The target is a putative peptidoglycan-associated lipoprotein from Fokinia.

Target sequence: MLKKLFIFGVAALSLTACAGCKTEVPTLEDAAALTSSDGELAQALLKSHANIVYFDFDKYSLDAADKQKLDQVSDLLKKYPKASVVIEGHTDSIGTEKYNIGLGERRANSIKQYLTSKGGISSERLTIVSYGNSVPVADNSTPEGRAQNRRGVVNNK

Starting binder sequence: SLSSEEREEYAWKMEEYGKKAVEAEQRGDPKAEEYKRKALEYAEKAGGEDPEEAVESIIEYFREQQ

Folding the sequences together gives this model.
Amino acid sequence: MLKKLFIFGVAALSLTACAGCKTEVPTLEDAAALTSSDGELAQALLKSHANIVYFDFDKYSLDAADKQKLDQVSDLLKKYPKASVVIEGHTDSIGTEKYNIGLGERRANSIKQYLTSKGGISSERLTIVSYGNSVPVADNSTPEGRAQNRRGVVNNK
Amino acid sequence: SLSSEEREEYAWKMEEYGKKAVEAEQRGDPKAEEYKRKALEYAEKAGGEDPEEAVESIIEYFREQQ
């Protein structure tokens, strides 16, 4: 009587490493490098003074100074790869609430696009939000105050 | 090229003429159209990326203040 071994190559031969769904899944050494928390990123962002970029009136494109700051933010995001951030868009009070919500979104999206395309940061780590003109940090009745309100802010989640 | 201070001055003038345009419009003054054109001129001088939409937003903003 001959015993016939059914070889189901299905399990051993058809299993490939999940190369097509490869994310940045850490090894043990990578996990050790990834031990930093959102709190540590938050402190590093504040210490850098690079977590806030400013915009001229009715602008959402990034200038060279903004890009230099965001390169530092990108380096910090790479140093703390488990951390995620919220990118806040803010405007001065000039214009309608609806227009300023949209402008804040464009500002936050410009920052996100720079961090993803140039910085190589995964978009799932970067949430955008627009506050429009609802969260001023300075007096909107002065030109200097308005300039301070026209900003994009990278905050920890 | 313009400094940020120069751009801010032109943005302020755009706002000023937008307000004048609405005030003239509400009293039936034909200068309302001249003030709108000046608002757009200053929006363009400020170097905004959406100057026509910025002026329309300002006009609507001041209409809502009435």

Every structure and outcome here comes from a model's prediction, not from an experiment.

Q: The swap p.Gly48Ala changes a binder loop residue that only grazes the target's Phe57 and Asp58. True or false: relative to the starting design, it is predicted to favor binding.

A: False; it is predicted to disfavor binding, and the starting design remains the current lead. The model finds no reliable pose, so there are no new contacts to read. Glycine allows backbone angles that other residues resist, and this loop may need that freedom.

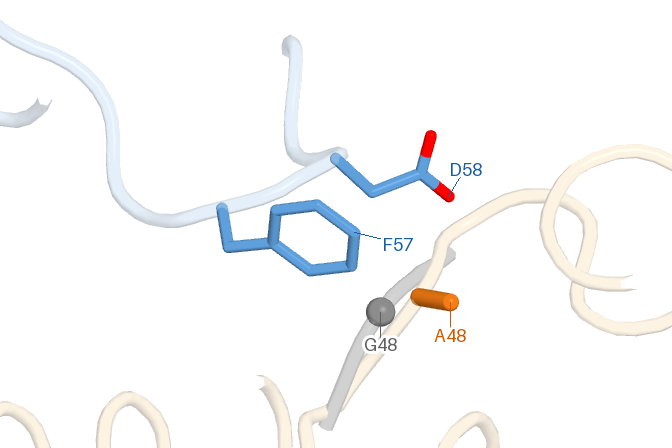
The swap p.Gly48Ala beside the target's Phe57 and Asp58, with the old side chain in gray, the new one in orange and target residues in blue. Dashes in these pictures mark polar contacts in a single prediction; the description keeps to bonds found in a majority of the models.

Q: Tyr61, in the binder's third helix, rests against the target's Gly95. Is the predicted effect of p.Tyr61Gln on binding an increase, a decrease or no change?

A: An increase, and this design becomes the current lead. Gln61 still rests on Gly95 and adds hydrogen bonds to the target backbone at Ser93 and Gly95. A flexible amide probably suits this loop's exposed backbone better than a rigid ring does.

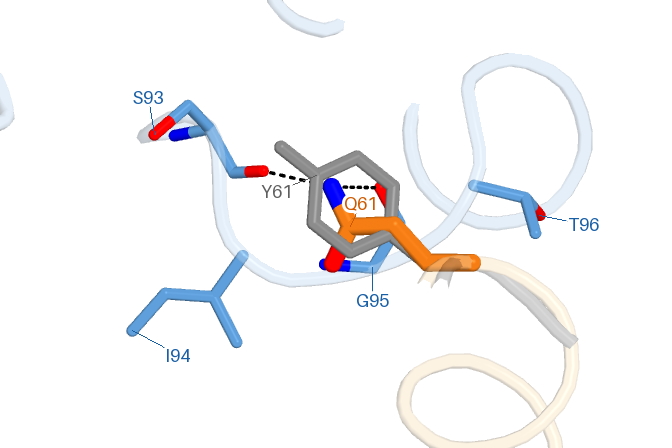
The swap p.Tyr61Gln with the target's Ser93, Ile94, Gly95 and Thr96.

Q: Glu15, in the binder's first helix, makes slight contact with the target's Ile94. Would p.Glu15Tyr be expected to hurt how this binder sticks?

A: No, it should help a great deal, and the swap is carried forward. Tyr15 packs against Ile94, and the binder's Trp12 now does too, although its Ser57 loses a hydrogen bond to the target's Thr96. A broad aromatic face likely covers the greasy isoleucine far better than a carboxylate can.

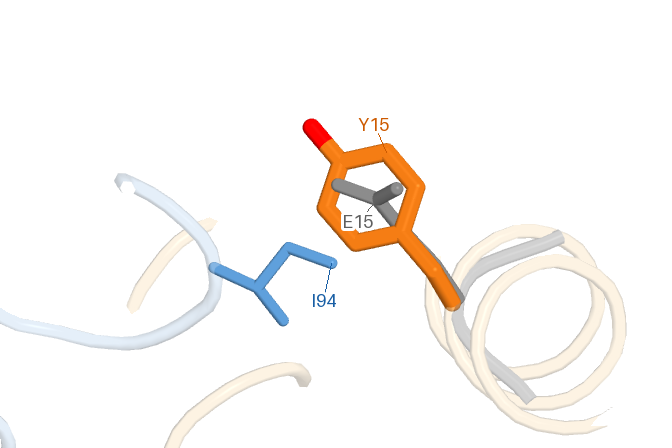
The swap p.Glu15Tyr with the target's Ile94.

Q: In this lead, the binder's Gly48 brushes the target's Phe57, Asp58 and Lys59. True or false: on this background, p.Gly48Ala is predicted to favor binding.

A: False; predicted binding is weaker, and the lead stays. Ala48 packs on Asp58, but the binder's Glu49 loses hydrogen bonds to the target backbone at Tyr60 and Ser61, and its Asp50 loses a salt bridge to the target's Arg106. The added methyl seems to nudge the neighboring loop residues out of place.

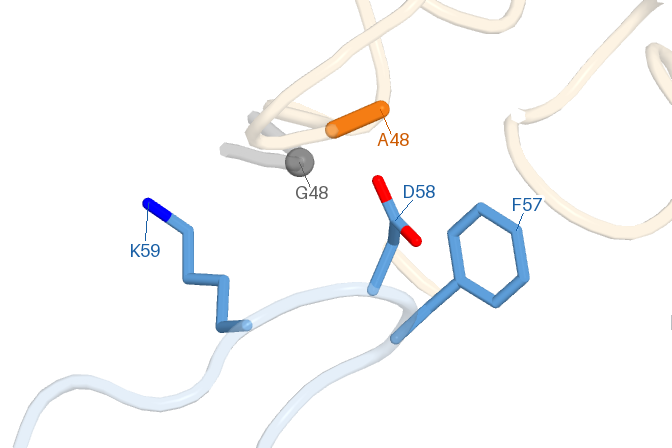
The swap p.Gly48Ala with the target's Phe57, Asp58 and Lys59.

Q: The binder's loop residue Glu49 lies against the target's Lys59 and Tyr60. It hydrogen-bonds to Asp58 through its own backbone, and also to the Tyr60 backbone and to Ser61's backbone and side chain. How would you classify predicted binding after p.Glu49Thr: increased, decreased or unchanged?

A: Sharply decreased, so the swap is dropped. Thr49 holds on to Asp58 and still touches Tyr60, but the hydrogen bonds to Tyr60 and Ser61 vanish, as does the salt bridge from the binder's Asp50 to the target's Arg106. Threonine is probably too short to place an acceptor where glutamate does.

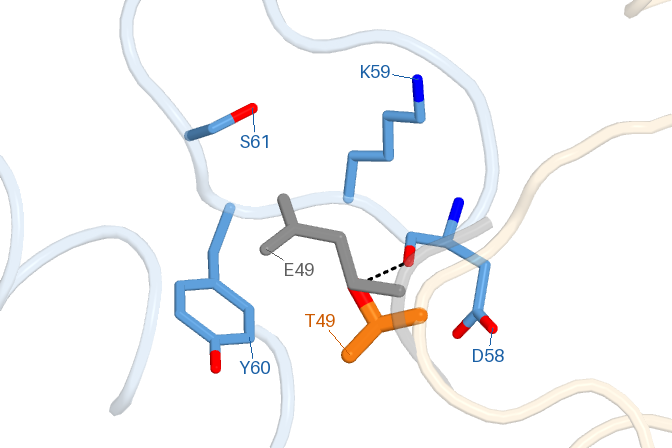
The swap p.Glu49Thr with the target's Asp58, Lys59, Tyr60 and Ser61.

Q: Glu53, in the binder's third helix, just reaches the target's Tyr99. Would p.Glu53Asp hurt predicted binding?

A: No, it likely has no real effect, and the lead is unchanged. Asp53 keeps the same charge and the same faint contact, so there is apparently little here to lose.

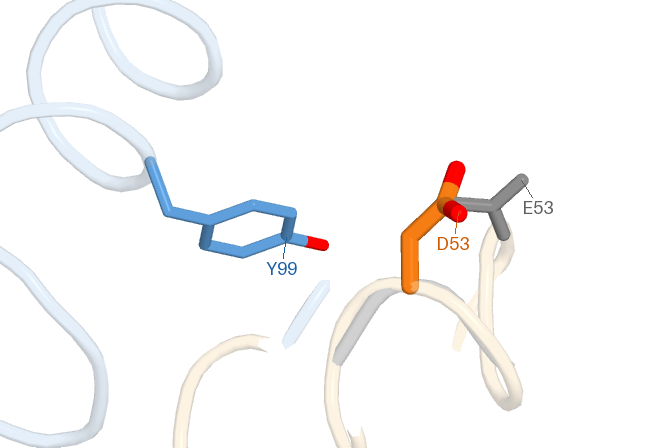
The swap p.Glu53Asp with the target's Tyr99.

Q: The binder's Tyr15 packs against the target's Ile94. True or false: relative to the current lead, p.Tyr15Ile would favor binding in the model.

A: False; predicted binding is much weaker, and Tyr15 stays. Ile15 still meets Ile94, but the binder's Trp12 comes away from the target's Ile94 and Arg146. New contacts from the binder's Glu53 and Ser57, to the target's Tyr99 and Thr96 respectively, do not make up the difference. Hydrophobicity alone seems insufficient here, with the size and flatness of a ring also counting.

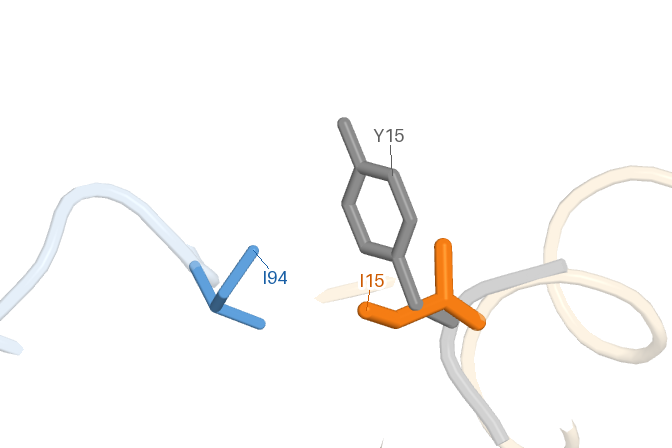
The swap p.Tyr15Ile with the target's Ile94.

Q: This design combines p.Glu8Asp and p.Met14Ala in the binder's first helix. Glu8 touches the target's Pro143 and forms salt bridges with Arg146 and Arg150, while Met14 leans on the target's Phe57. Does predicted binding increase, decrease or stay unchanged?

A: It increases, and both swaps enter the current lead. Asp8 keeps all of glutamate's partners, while Ala14 has no lasting target contact. Elsewhere, the binder's Ala46, Ala54 and Asp50 gain contacts with the target's Phe57, Asp58 and Tyr60 respectively, the last a hydrogen bond. Smaller side chains may let the binder settle closer, but neither swap is tested alone, so neither can take the credit.

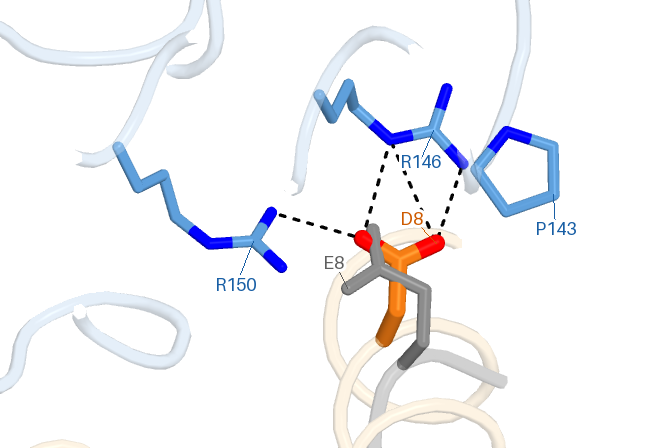
The swap p.Glu8Asp with the target's Pro143, Arg146 and Arg150.

Q: Ala43, in the binder's second helix, sits at the edge of the target's Phe57. Would p.Ala43Leu be expected to hurt binding?

A: Yes, it is predicted to hurt, and the lead keeps alanine. Leu43 packs on Phe57, but the binder's Ala46 loses that ring. The binder's Glu49 also stops packing on the target's Ser61, and its Asp50 loses the hydrogen bond to the target's Tyr60. The larger side chain plausibly acts as a wedge, making one contact at the cost of others.

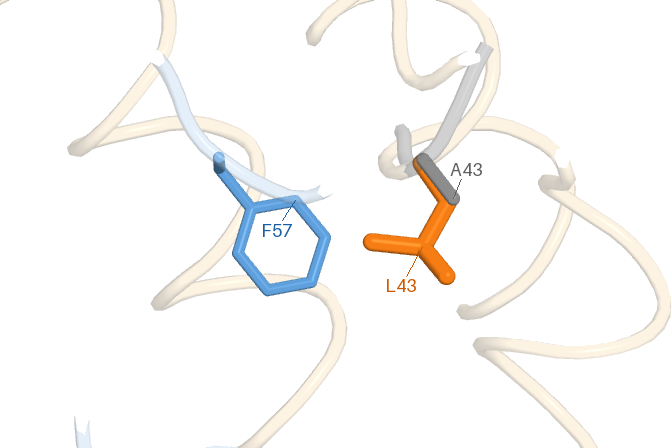
The swap p.Ala43Leu with the target's Phe57.

Q: Consider the binder's Tyr15 again, lying on the target's Ile94. True or false: p.Tyr15Trp is predicted to favor binding.

A: False; predicted binding is about the same, so tyrosine stays. Trp15 packs on Ile94, while the binder's Trp12 loses its own contact there. With glutamate and isoleucine both doing much worse, the likely preference is for an aromatic ring, and either of these will serve.

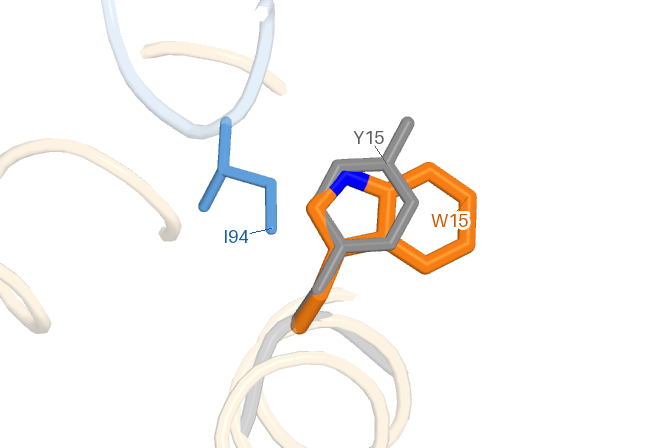
The swap p.Tyr15Trp with the target's Ile94.

Q: Pro51, at the start of the binder's third helix, skims the target's Asp58. Would you class predicted binding with p.Pro51Ser as increased, decreased or unchanged?

A: Essentially unchanged, and the lead stands. Ser51 is just as marginal a neighbor of Asp58, which suggests that the interface does not depend on proline's rigidity here.

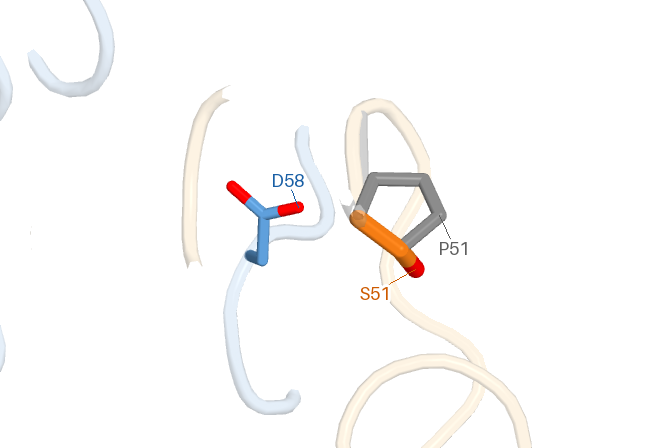
The swap p.Pro51Ser with the target's Asp58.

Q: This design pairs p.Glu49Arg with p.Ile58Val. The binder's Glu49 is hydrogen-bonded along the target's Asp58 to Ser61 loop, and its Ile58, in the third helix, packs on the target's Ile94. Would the pair hurt predicted binding?

A: Yes, badly, and neither swap is kept. The model cannot place the binder with any confidence. Arginine puts a bulky, positive hydrogen-bond donor where an acceptor sat, and valine trims a hydrophobic contact, but this design alone cannot separate the two.

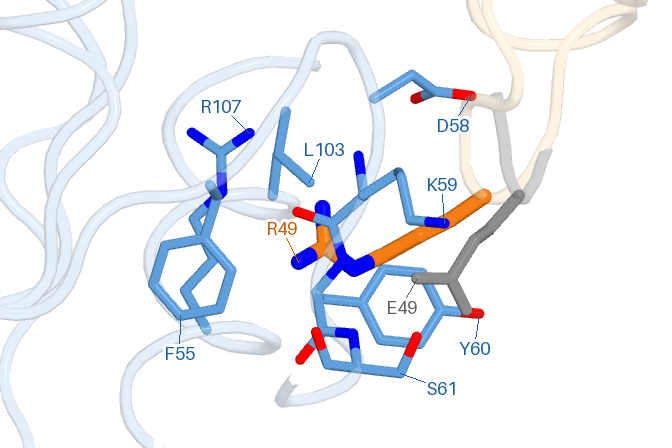
The swap p.Glu49Arg, laid onto the earlier design's pose, with the target's Phe55, Asp58, Lys59, Tyr60, Ser61, Leu103 and Arg107.

Q: The binder's loop residue Asp50 hydrogen-bonds to the target's Tyr60, forms a salt bridge with Arg106, and bonds to Asp58 through its own backbone. True or false: p.Asp50Ser would favor binding in the model.

A: False; predicted binding is largely unaffected, and the lead holds. Ser50 keeps only the backbone bond to Asp58, and the binder's Glu5 comes near the target's like-charged Glu144. The lost side-chain contacts apparently count for little, so their loss in earlier designs probably does not explain those setbacks.

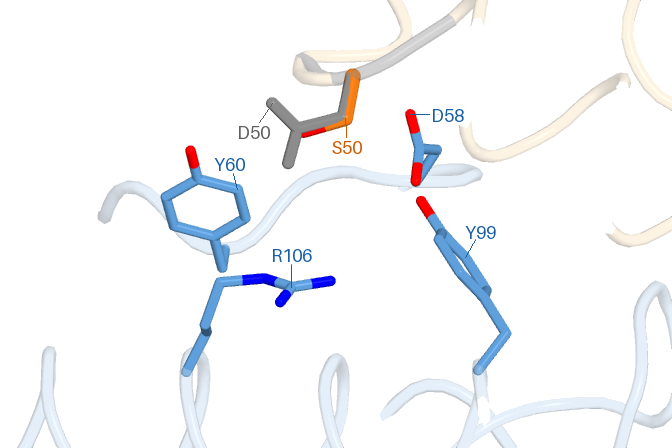
The swap p.Asp50Ser with the target's Asp58, Tyr60, Tyr99 and Arg106.

Q: Now take p.Ile58Val alone, at the binder position that packs on the target's Ile94. Is predicted binding increased, decreased or unchanged?

A: About unchanged, so the lead keeps isoleucine. Val58 only grazes the target's Ile94 and Gly95, and the binder's Trp12 slips off Ile94. Since this is tolerated, Arg49 is the likely cause of the paired design's large drop.

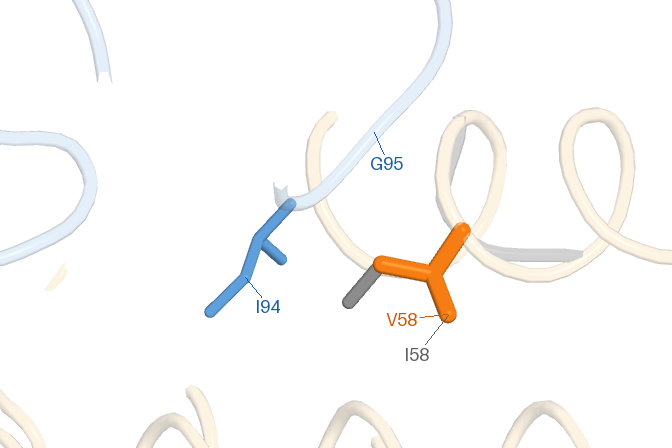
The swap p.Ile58Val with the target's Ile94 and Gly95.

Q: The binder's Glu49 makes hydrogen bonds to the target's Asp58, Tyr60 and Ser61 and lies against Lys59. Would p.Glu49Gln be expected to hurt binding?

A: No, little effect is predicted, and the lead remains. Gln49 preserves the hydrogen bonds, though its packing on Ser61 lapses, as does that of the binder's Trp12 on the target's Ile94. Set beside threonine and arginine, this suggests that the position needs an acceptor at the right reach more than a negative charge.

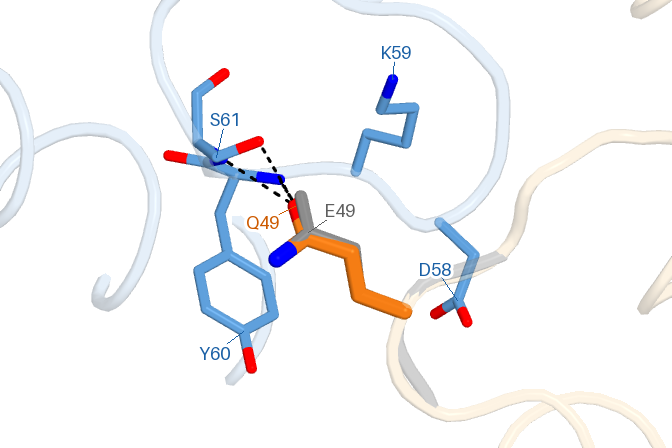
The swap p.Glu49Gln with the target's Asp58, Lys59, Tyr60 and Ser61.

Q: The binder's Ala46, ending the second helix, rests on the target's Phe57, and its Gly48 brushes the target's Phe57 and Asp58. True or false: p.Ala46Gly together with p.Gly48Pro is predicted to favor binding.

A: False; the pair is predicted to disfavor binding strongly, and both are dropped. Gly46 has no stable contact, while Pro48 packs on Phe57 and Asp58. The binder's Gly47 and Glu49 gain a backbone hydrogen bond and a salt bridge, respectively, to the target's Lys59, and its Gln61 meets the target's Thr96. Yet Glu49 loses its hydrogen bonds to the target's Tyr60 and Ser61. A reshaped loop is the likely cause, though the blame cannot be divided between the swaps.

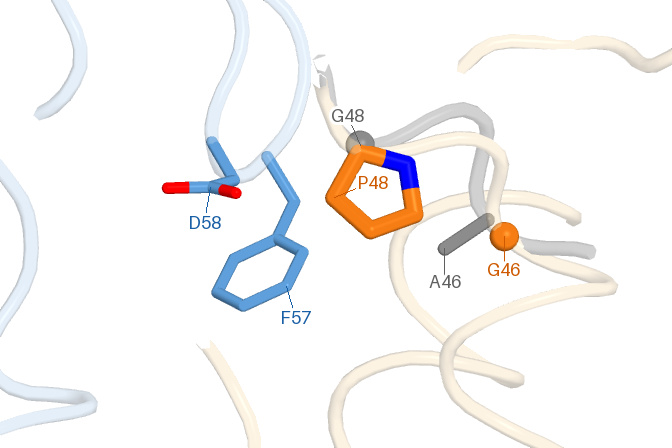
The swaps p.Gly48Pro and p.Ala46Gly with the target's Phe57 and Asp58.

The best design overall carries p.Glu8Asp, p.Met14Ala, p.Glu15Tyr and p.Tyr61Gln. It is predicted to bind far better than the start, with a confidently modelled interface.

Final binder sequence: SLSSEERDEYAWKAYEYGKKAVEAEQRGDPKAEEYKRKALEYAEKAGGEDPEEAVESIIEQFREQQ

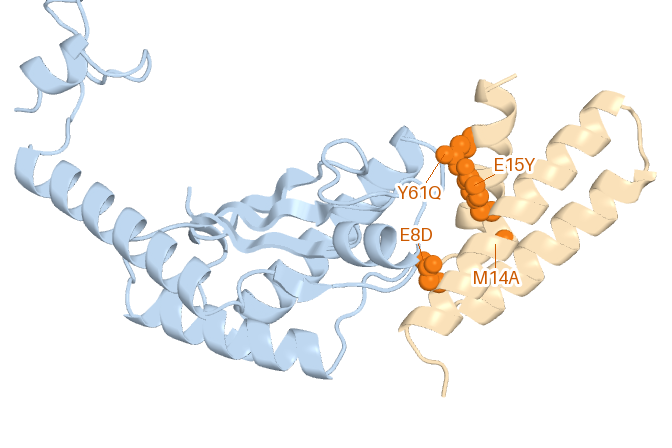
The final complex, with the target in pale blue, the binder in pale orange and the side chains that differ from the start as orange spheres.

So what does this target want? The predictions favor an aromatic ring at binder position 15 to cover the target's Ile94, and glutamine over tyrosine at binder position 61 to meet the target backbone at Ser93 and Gly95. Along the target's Asp58 to Ser61 loop, they favor glutamate or glutamine at binder position 49, with a flexible glycine just before it.

Every lead keeps an acid at binder position 8, facing the target's Arg146 and Arg150, and aspartate there is favored when paired with alanine at 14. The binder's Ser4 and Arg7 hold the target's Asp56, though neither is varied. Binder positions 50, 51, 53 and 58 tolerate the modest swaps tried.

The predictions argue against glutamate or isoleucine at binder position 15, threonine and probably arginine at 49, and extra bulk at 43 or 48. Above all, they disfavor new contacts that cost the binder's Glu49 its hydrogen bonds to the target's Tyr60 and Ser61.